The target is a putative ankyrin repeat-containing protein from Helianthus annuus.

Target sequence: MQNKFQQEENLGGSSNKKTKNRDIHSSLCKFTVKGDWSKAESILKKDKNLVTKAISSDFSTMLHIAVGIGHNEFVKKLLTYINDEQVLQKRDSDGSTALHIAAIVGNKHAAELLVKKNKKLLRITDQNGDEPLHKAYENMHLDTIGYLLKAVKDSGKPTQSSSDVSVGHPNDEIGVRLLVNAISAKQYSKYTY

Starting minibinder: QLPFKPLISVILSGDLNAFKAFYEKYKTPENIEELKQFFKIFKEVNGGDSEELDEFLEEIESA

A model of the two together, with the target as the first chain:
């Protein structure tokens, strides 16, 4: 079907670079799936930017894959290479972050590692408007539900500046909480009758 | 499944009476075990053991 594209080597560095990148991503994906940190790390030391790259057709990064399979020591070591919160917030083809994946599969330990690294992950929604807690609930991973609920409670205290609250921005705290819990719901208007 | 938003709101509130009201409203023979598990989560999230929480847990486990 794409036999014409096998002449990419004749096009010089551009086609050679695409083939090399596909091989690197395929190798990195393989080692991540196997939980082979030593081989994955040898690739990352040559190009740390690979932690930011989608390495599978569903736009999963190394972090998504390791979390989903449950290679938690791999996850722990991989997180030492990730200092940019935007990398932690990368979304796969369903809009899922790695914390969504942890919730979907019930990987409580990875959920703990991810939340400790960046609590903002608790509030990020996927393409359906679902936070990670909702995914853990849908899949009935009770220990992960309990952890995520605890984490949400600990982080959900009002971020009040006393001066900002007094300037007539009604329901900012309530609105934010209701928005987080009710992306599709109109319960705020019913709740306040 | 139990309604997600009301359940989460009740658990985060830490209000035992709110959980009891939720339990009475939504309990069925089919979901009673799930409700027991979510009450255990309610206890864990909201500070563990107290006499009131233990009494209610014993009450619903006998159901």
């Amino acid at each position: 079907m794409q036999n014409k594209f096998q002449q990419e080597e004749n096009l010089g560095g551009s086609s050679n670079k695409k083939t090399k990148n596909r091989d690197i991503h395929s190798s990195l994906c393989k080692f991540t799936v196997k939980g082979d940190w030593s081989k994955a790390e040898s690739i990352l030391k040559k190009d740390k930017n690979l932690v930011t790259k989608a390495i599978s057709s569903d736009f999963s990064t190394m972090l998504h894959i390791a979390v989903g399979i449950g290679h938690n020591e791999f996850v722990k070591k991989l997180l030492t290479y990730i200092n940019d919160e935007q990398v932690l917030q990368k979304r796969d083809s369903d809009g899922s972050t790695a914390l969504h994946i942890a919730a979907i599969v019930g990987n409580k330990h990875a959920a703990e590692l991810l939340v400790k690294k960046n609590k903002k992950l608790l509030r990020i929604t996927d393409q359906n408007g679902d936070e990670p807690l909702h995914k853990a609930y849908e899949n009935m991973h009770l220990d992960t539900i309990g952890y995520l609920l605890k984490a949400v409670k600990d982080s959900g205290k009002p971020t009040q500046s006393s001066s900002d609250v007094s300037v007539g921005h009604p329901n900012d705290e309530i609105g934010v909480r209701l928005l987080v819990n009710a992306i599709s719901a109109k319960q705020y208007s019913k709740y306040t009758y | 499944q139990l309604p997600f938003k009301p359940l989460i709101s009740v658990i985060l509130s830490g209000d035992l009476n709110a959980f009891k009201a939720f339990y009475e409203k939504y309990k069925t023979p089919e979901n009673i075990e799930e409700l027991k598990q979510f009450f255990k989560i309610f206890k864990e999230v909201n500070g563990g053991d107290s006499e009131e929480l233990d009494e209610f847990l014993e009450e619903i486990e006998s159901a």

All structures and outcomes here are computed predictions, not experimental measurements.

## Round 1

Q: The binder's Ile41 rests against the target's Leu142. True or false: mutating isoleucine 41 to alanine weakens predicted binding relative to the baseline, our starting design.

A: True, greatly. No reliable binding arrangement emerges, probably because alanine is too short to cover Leu142.

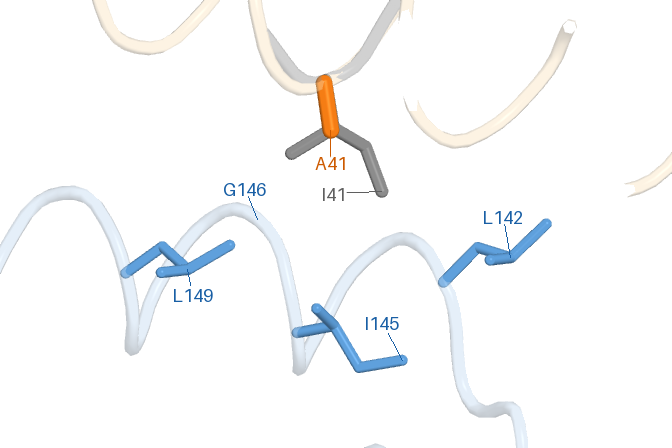
Isoleucine 41 to alanine near the target's Leu142 and Ile145, with the old side chain gray, the new orange and target residues blue. Throughout, dashed lines are the polar contacts of just the one model drawn; only those that persist from model to model count as bonds in the text.

## Round 2

Q: Lys5 has no steady partner, while Gly14 grazes the target's Lys153. True or false: lysine 5 to glutamine, glycine 14 to glutamate and isoleucine 41 to leucine together favor predicted binding.

A: False; they strongly disfavor it. The binder's placement becomes uncertain, and no single mutation can be blamed.

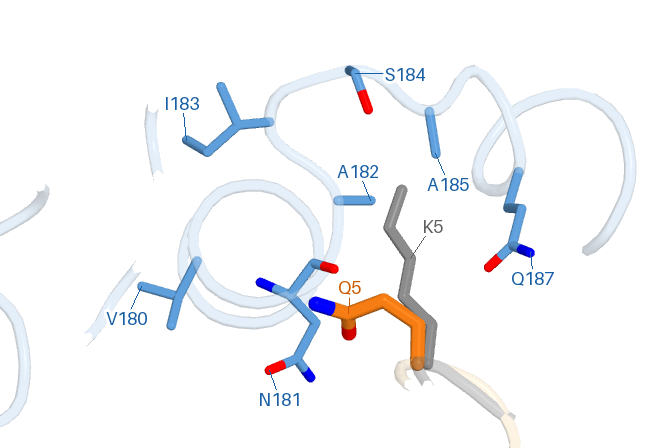
Lysine 5 to glutamine, with target residues Val180 through Ala185.

## Round 3

Q: Leu7 brushes the target's Tyr137, Ile8 meets its Leu133 and Leu149, and Phe38 its Tyr137, Met140, Leu142 and Ile145. With leucine 7 to proline, isoleucine 8 to alanine and phenylalanine 38 to tyrosine, does predicted binding stay the same?

A: No, it falls sharply, leaving no dependable complex. Proline may disrupt the first helix, and alanine sacrifices nonpolar surface.

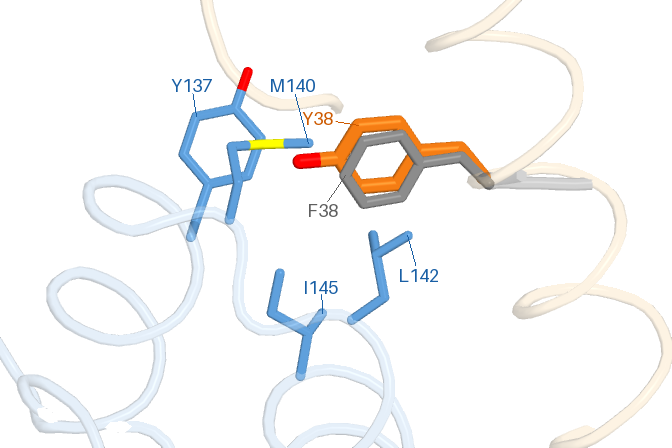
Phenylalanine 38 to tyrosine amid the target's Tyr137, Met140, Leu142 and Ile145.

## Round 4

Q: Leu2's backbone hydrogen-bonds to the target's Tyr137, and Phe4 lies against its Leu133, His134 and Tyr137. Do leucine 2 to lysine, phenylalanine 4 to isoleucine and lysine 5 to alanine destabilize the modelled association?

A: Yes, severely; the binder finds no convincing position. Losing the aromatic ring is one plausible cause.

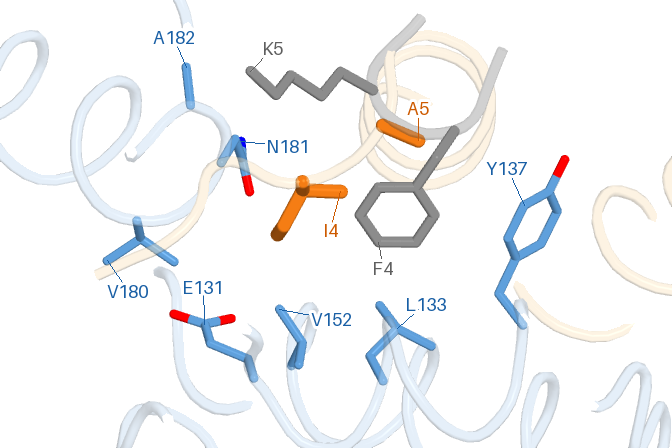
Phenylalanine 4 to isoleucine and lysine 5 to alanine, with the target's Glu131, Leu133 and Tyr137.

## Round 5

Q: Phe4, Phe38 and Ile41 all cover nonpolar target surface. True or false: with phenylalanine 4 to asparagine, phenylalanine 38 to leucine and isoleucine 41 to alanine, predicted binding is looser.

A: True, much looser, with no trustworthy fit. Ala41 has that effect alone, so we learn little about the others.

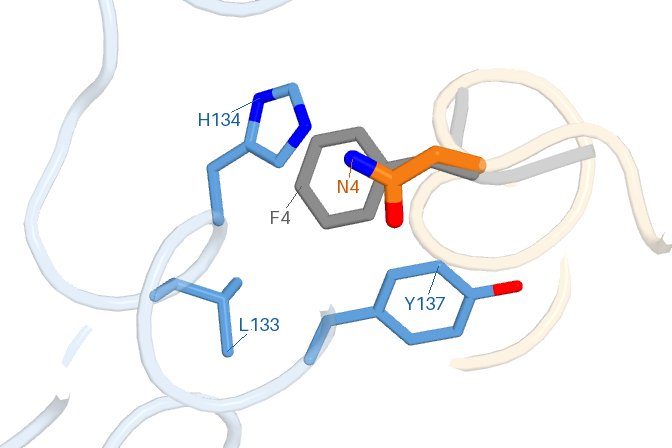
Phenylalanine 4 to asparagine beside the target's Leu133, His134 and Tyr137.

## Round 6

Q: Leu12, in the first helix, nestles against the target's Leu149, Val152 and Lys153. True or false: leucine 12 to glycine favors predicted binding.

A: False; it is far worse, and placement becomes unreliable. Glycine likely leaves this patch bare and loosens the helix.

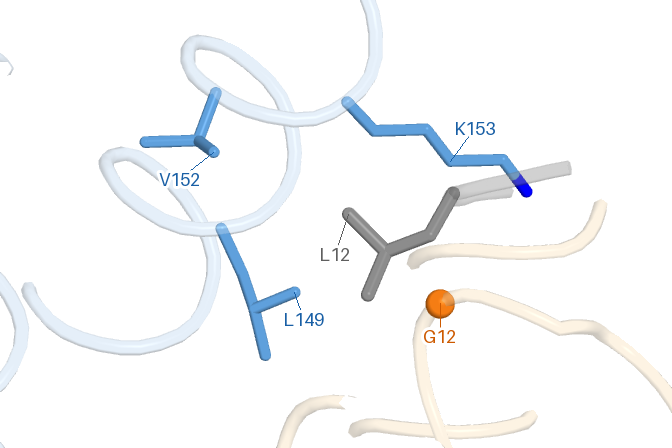
Leucine 12 to glycine opposite the target's Leu149, Val152 and Lys153.

## Round 7

Q: Leu2, in the opening loop, bonds to the target's Tyr137 through its backbone. If leucine 2 to glutamine is the only difference, is predicted binding unchanged?

A: No, it decreases. Gln2 holds no steady contact, and the binder shifts, bringing Pro3 to the target's Arg177 and Pro6 and Phe22 to its Ile174. Leucine may help position the loop for that bond.

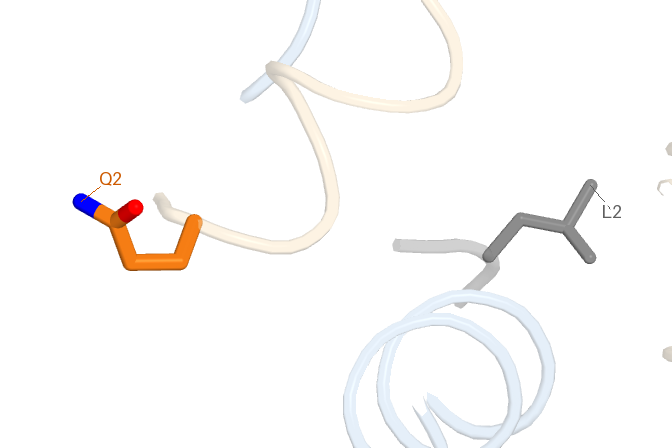
Leucine 2 to glutamine, with no target residue near enough to draw.

## Round 8

Q: Gln1 leans on the target's Tyr137, Pro3 skims it, and Gln37 touches the target's Leu142. Do glutamine 1 to isoleucine, proline 3 to methionine and glutamine 37 to isoleucine make the modelled complex less stable?

A: Yes, far less, with no credible arrangement. The contacts do not reveal why.

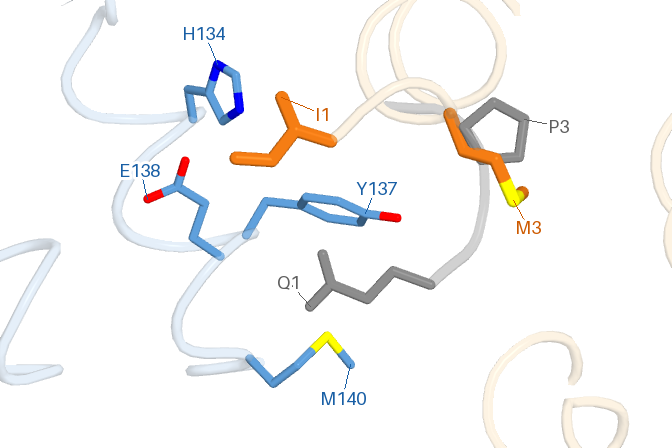
Glutamine 1 to isoleucine and proline 3 to methionine, near the target's Tyr137 and Glu138.

## Round 9

Q: Phe4 sits in the first helix against the target's Leu133, His134 and Tyr137. True or false: phenylalanine 4 to tyrosine weakens predicted binding.

A: False; it strengthens it, and this becomes the baseline. The binder shifts, and Tyr4 keeps all three contacts while hydrogen-bonding to the backbone of His134. The added hydroxyl probably anchors the ring.

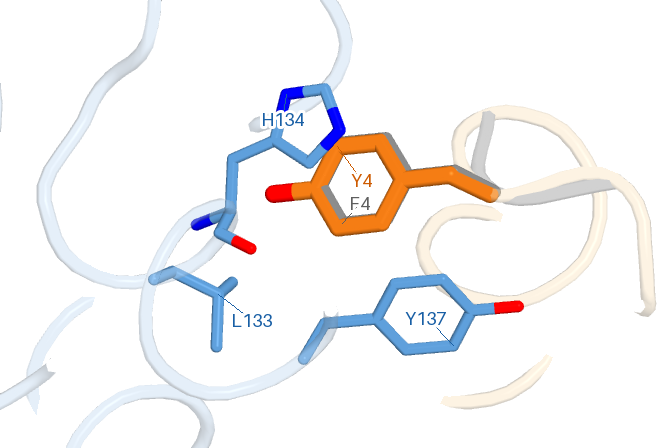
Phenylalanine 4 to tyrosine beside the target's Leu133, His134 and Tyr137.

## Round 10

Q: Ser13 grazes the target's Leu179, Lys25 has no steady partner, and Val45 now meets the target's Leu149 and Lys153. True or false: serine 13 to tyrosine, lysine 25 to tyrosine and valine 45 to aspartate favor predicted binding.

A: False; they heavily disfavor it, and no clear fit remains. Burying aspartate's charge against Leu149 may contribute.

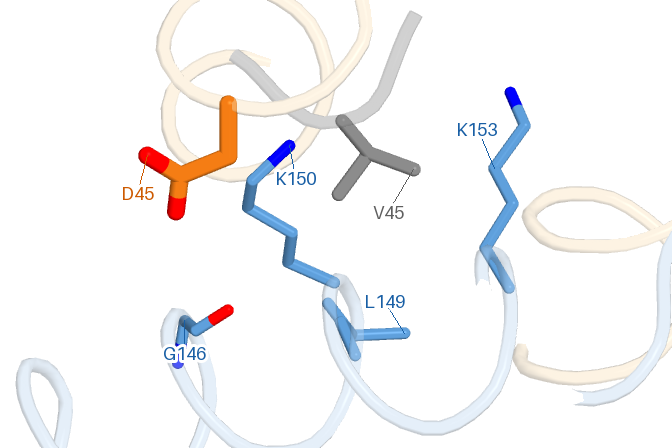
Valine 45 to aspartate near the target's Leu149, Lys150 and Lys153.

## Round 11

Q: Leu2 and Tyr4 hydrogen-bond to the target, and Leu12 covers its Leu149 patch. With leucine 2 to valine, tyrosine 4 to phenylalanine and leucine 12 to valine, does predicted binding hold steady?

A: No, it drops steeply, and the arrangement becomes doubtful. The starting design is well placed with Phe4, so the shorter valines probably share the blame.

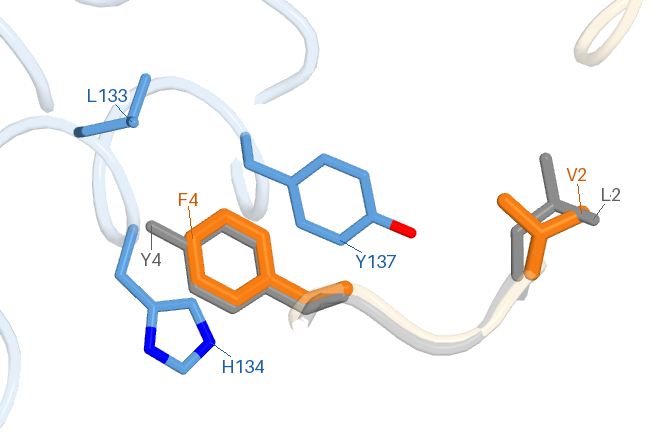
Tyrosine 4 to phenylalanine and leucine 2 to valine, with the target's Leu133, His134 and Tyr137.

## Round 12

Q: Leu12 still contacts the target's Leu149, Val152 and Lys153. Does leucine 12 to phenylalanine destabilize the modelled association?

A: Yes, drastically, leaving no reliable placement. Since glycine also fares badly, the site seems to need a particular size and shape.

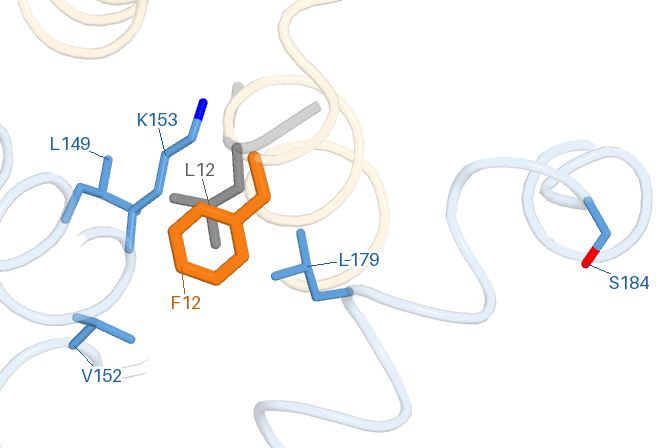
Leucine 12 to phenylalanine facing the target's Leu149, Val152 and Lys153.

## Round 13

Q: In the third helix, Lys36 has no steady partner, Gln37 touches the target's Leu142, and Phe38 spans its Tyr137, Met140, Leu142 and Ile145. True or false: lysine 36 to arginine, glutamine 37 to leucine and phenylalanine 38 to methionine loosen predicted binding.

A: False; it tightens, and all three enter the baseline. Arg36 stays free, Leu37 meets Leu142, and Met38 retains only Tyr137 and Met140. As the binder shifts, its Glu34 hydrogen-bonds to Tyr137 and its Ile41 reaches Ile145. Flexible methionine may let the helix settle, though no mutation is isolated.

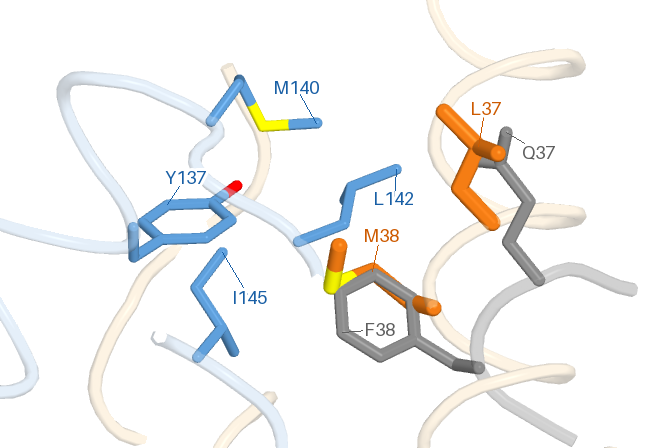
Phenylalanine 38 to methionine and glutamine 37 to leucine, with the target's Tyr137, Met140 and Leu142.

## Round 14

Q: Gln1 hydrogen-bonds to the target's Tyr137, Met38 touches its Tyr137 and Met140, and Gly47 has no steady partner. True or false: glutamine 1 to methionine, methionine 38 to tyrosine and glycine 47 to aspartate favor predicted binding.

A: False; it is far weaker. In the shifted complex, Asp47 forms a salt bridge with the target's Lys150, and Tyr38 trades Met140 for Leu142 and Ile145. But Met1 only brushes Tyr137, and the binder's Leu7 and Glu34 let go of it, losses that probably outweigh the gains.

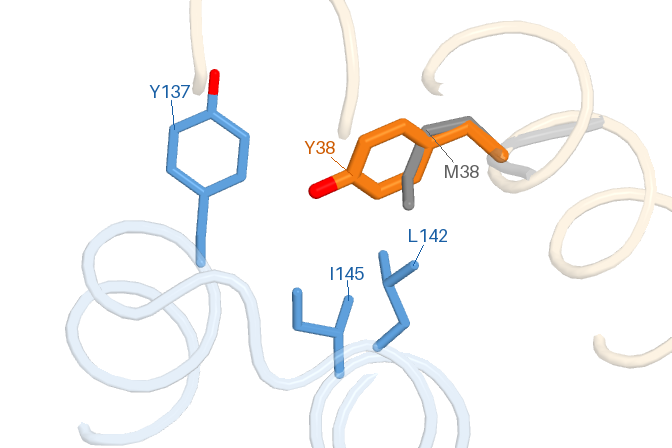
Methionine 38 to tyrosine among the target's Tyr137, Leu142 and Ile145.

## Round 15

Q: Lys5 and Ile32 lack steady partners, and Leu37 touches the target's Leu142. With lysine 5 to arginine, isoleucine 32 to methionine and leucine 37 to glutamine, is predicted binding the same?

A: No, it increases, and all three are kept. The binder shifts: Arg5 forms a salt bridge with the target's Glu131, and Tyr4 hydrogen-bonds to it too. Met32 stays free, Gln37 keeps Leu142, and Val45 leaves the target's Leu149. The Glu131 bonds are a likely, unproven explanation.

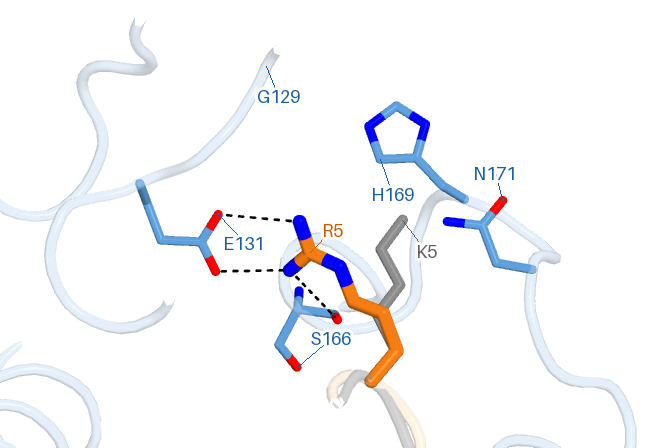
Lysine 5 to arginine near the target's Gly129 and Glu131.

## What the target wants

The best design carries Tyr4, Arg5, Met32, Arg36 and Met38, and is predicted to bind far better than the start.

Final sequence: QLPYRPLISVILSGDLNAFKAFYEKYKTPENMEELRQMFKIFKEVNGGDSEELDEFLEEIESA

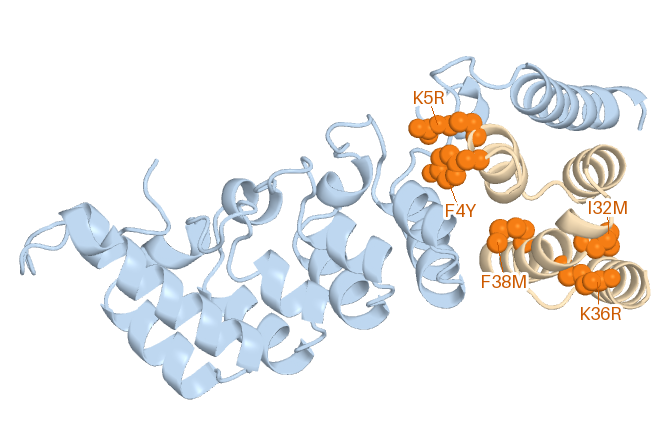
The final complex, target pale blue and binder pale orange, with changed side chains as orange spheres.

The predictions favor nonpolar cover for the target's helices: binder Ile8, Ile11 and Leu12 around Leu149, Met38 against Tyr137 and Met140, and Ile41 over Leu142 and Ile145. They also favor polar anchors: Tyr4 to the target's His134 and Glu131, Arg5 to Glu131, Asn46 to Lys153, and Gln1, Glu34 and the Leu2 backbone to Tyr137.

They argue against alanine at binder position 41, glycine or phenylalanine at 12, glutamine at 2 and, more tentatively, trading the hold on the target's Tyr137 for a salt bridge elsewhere.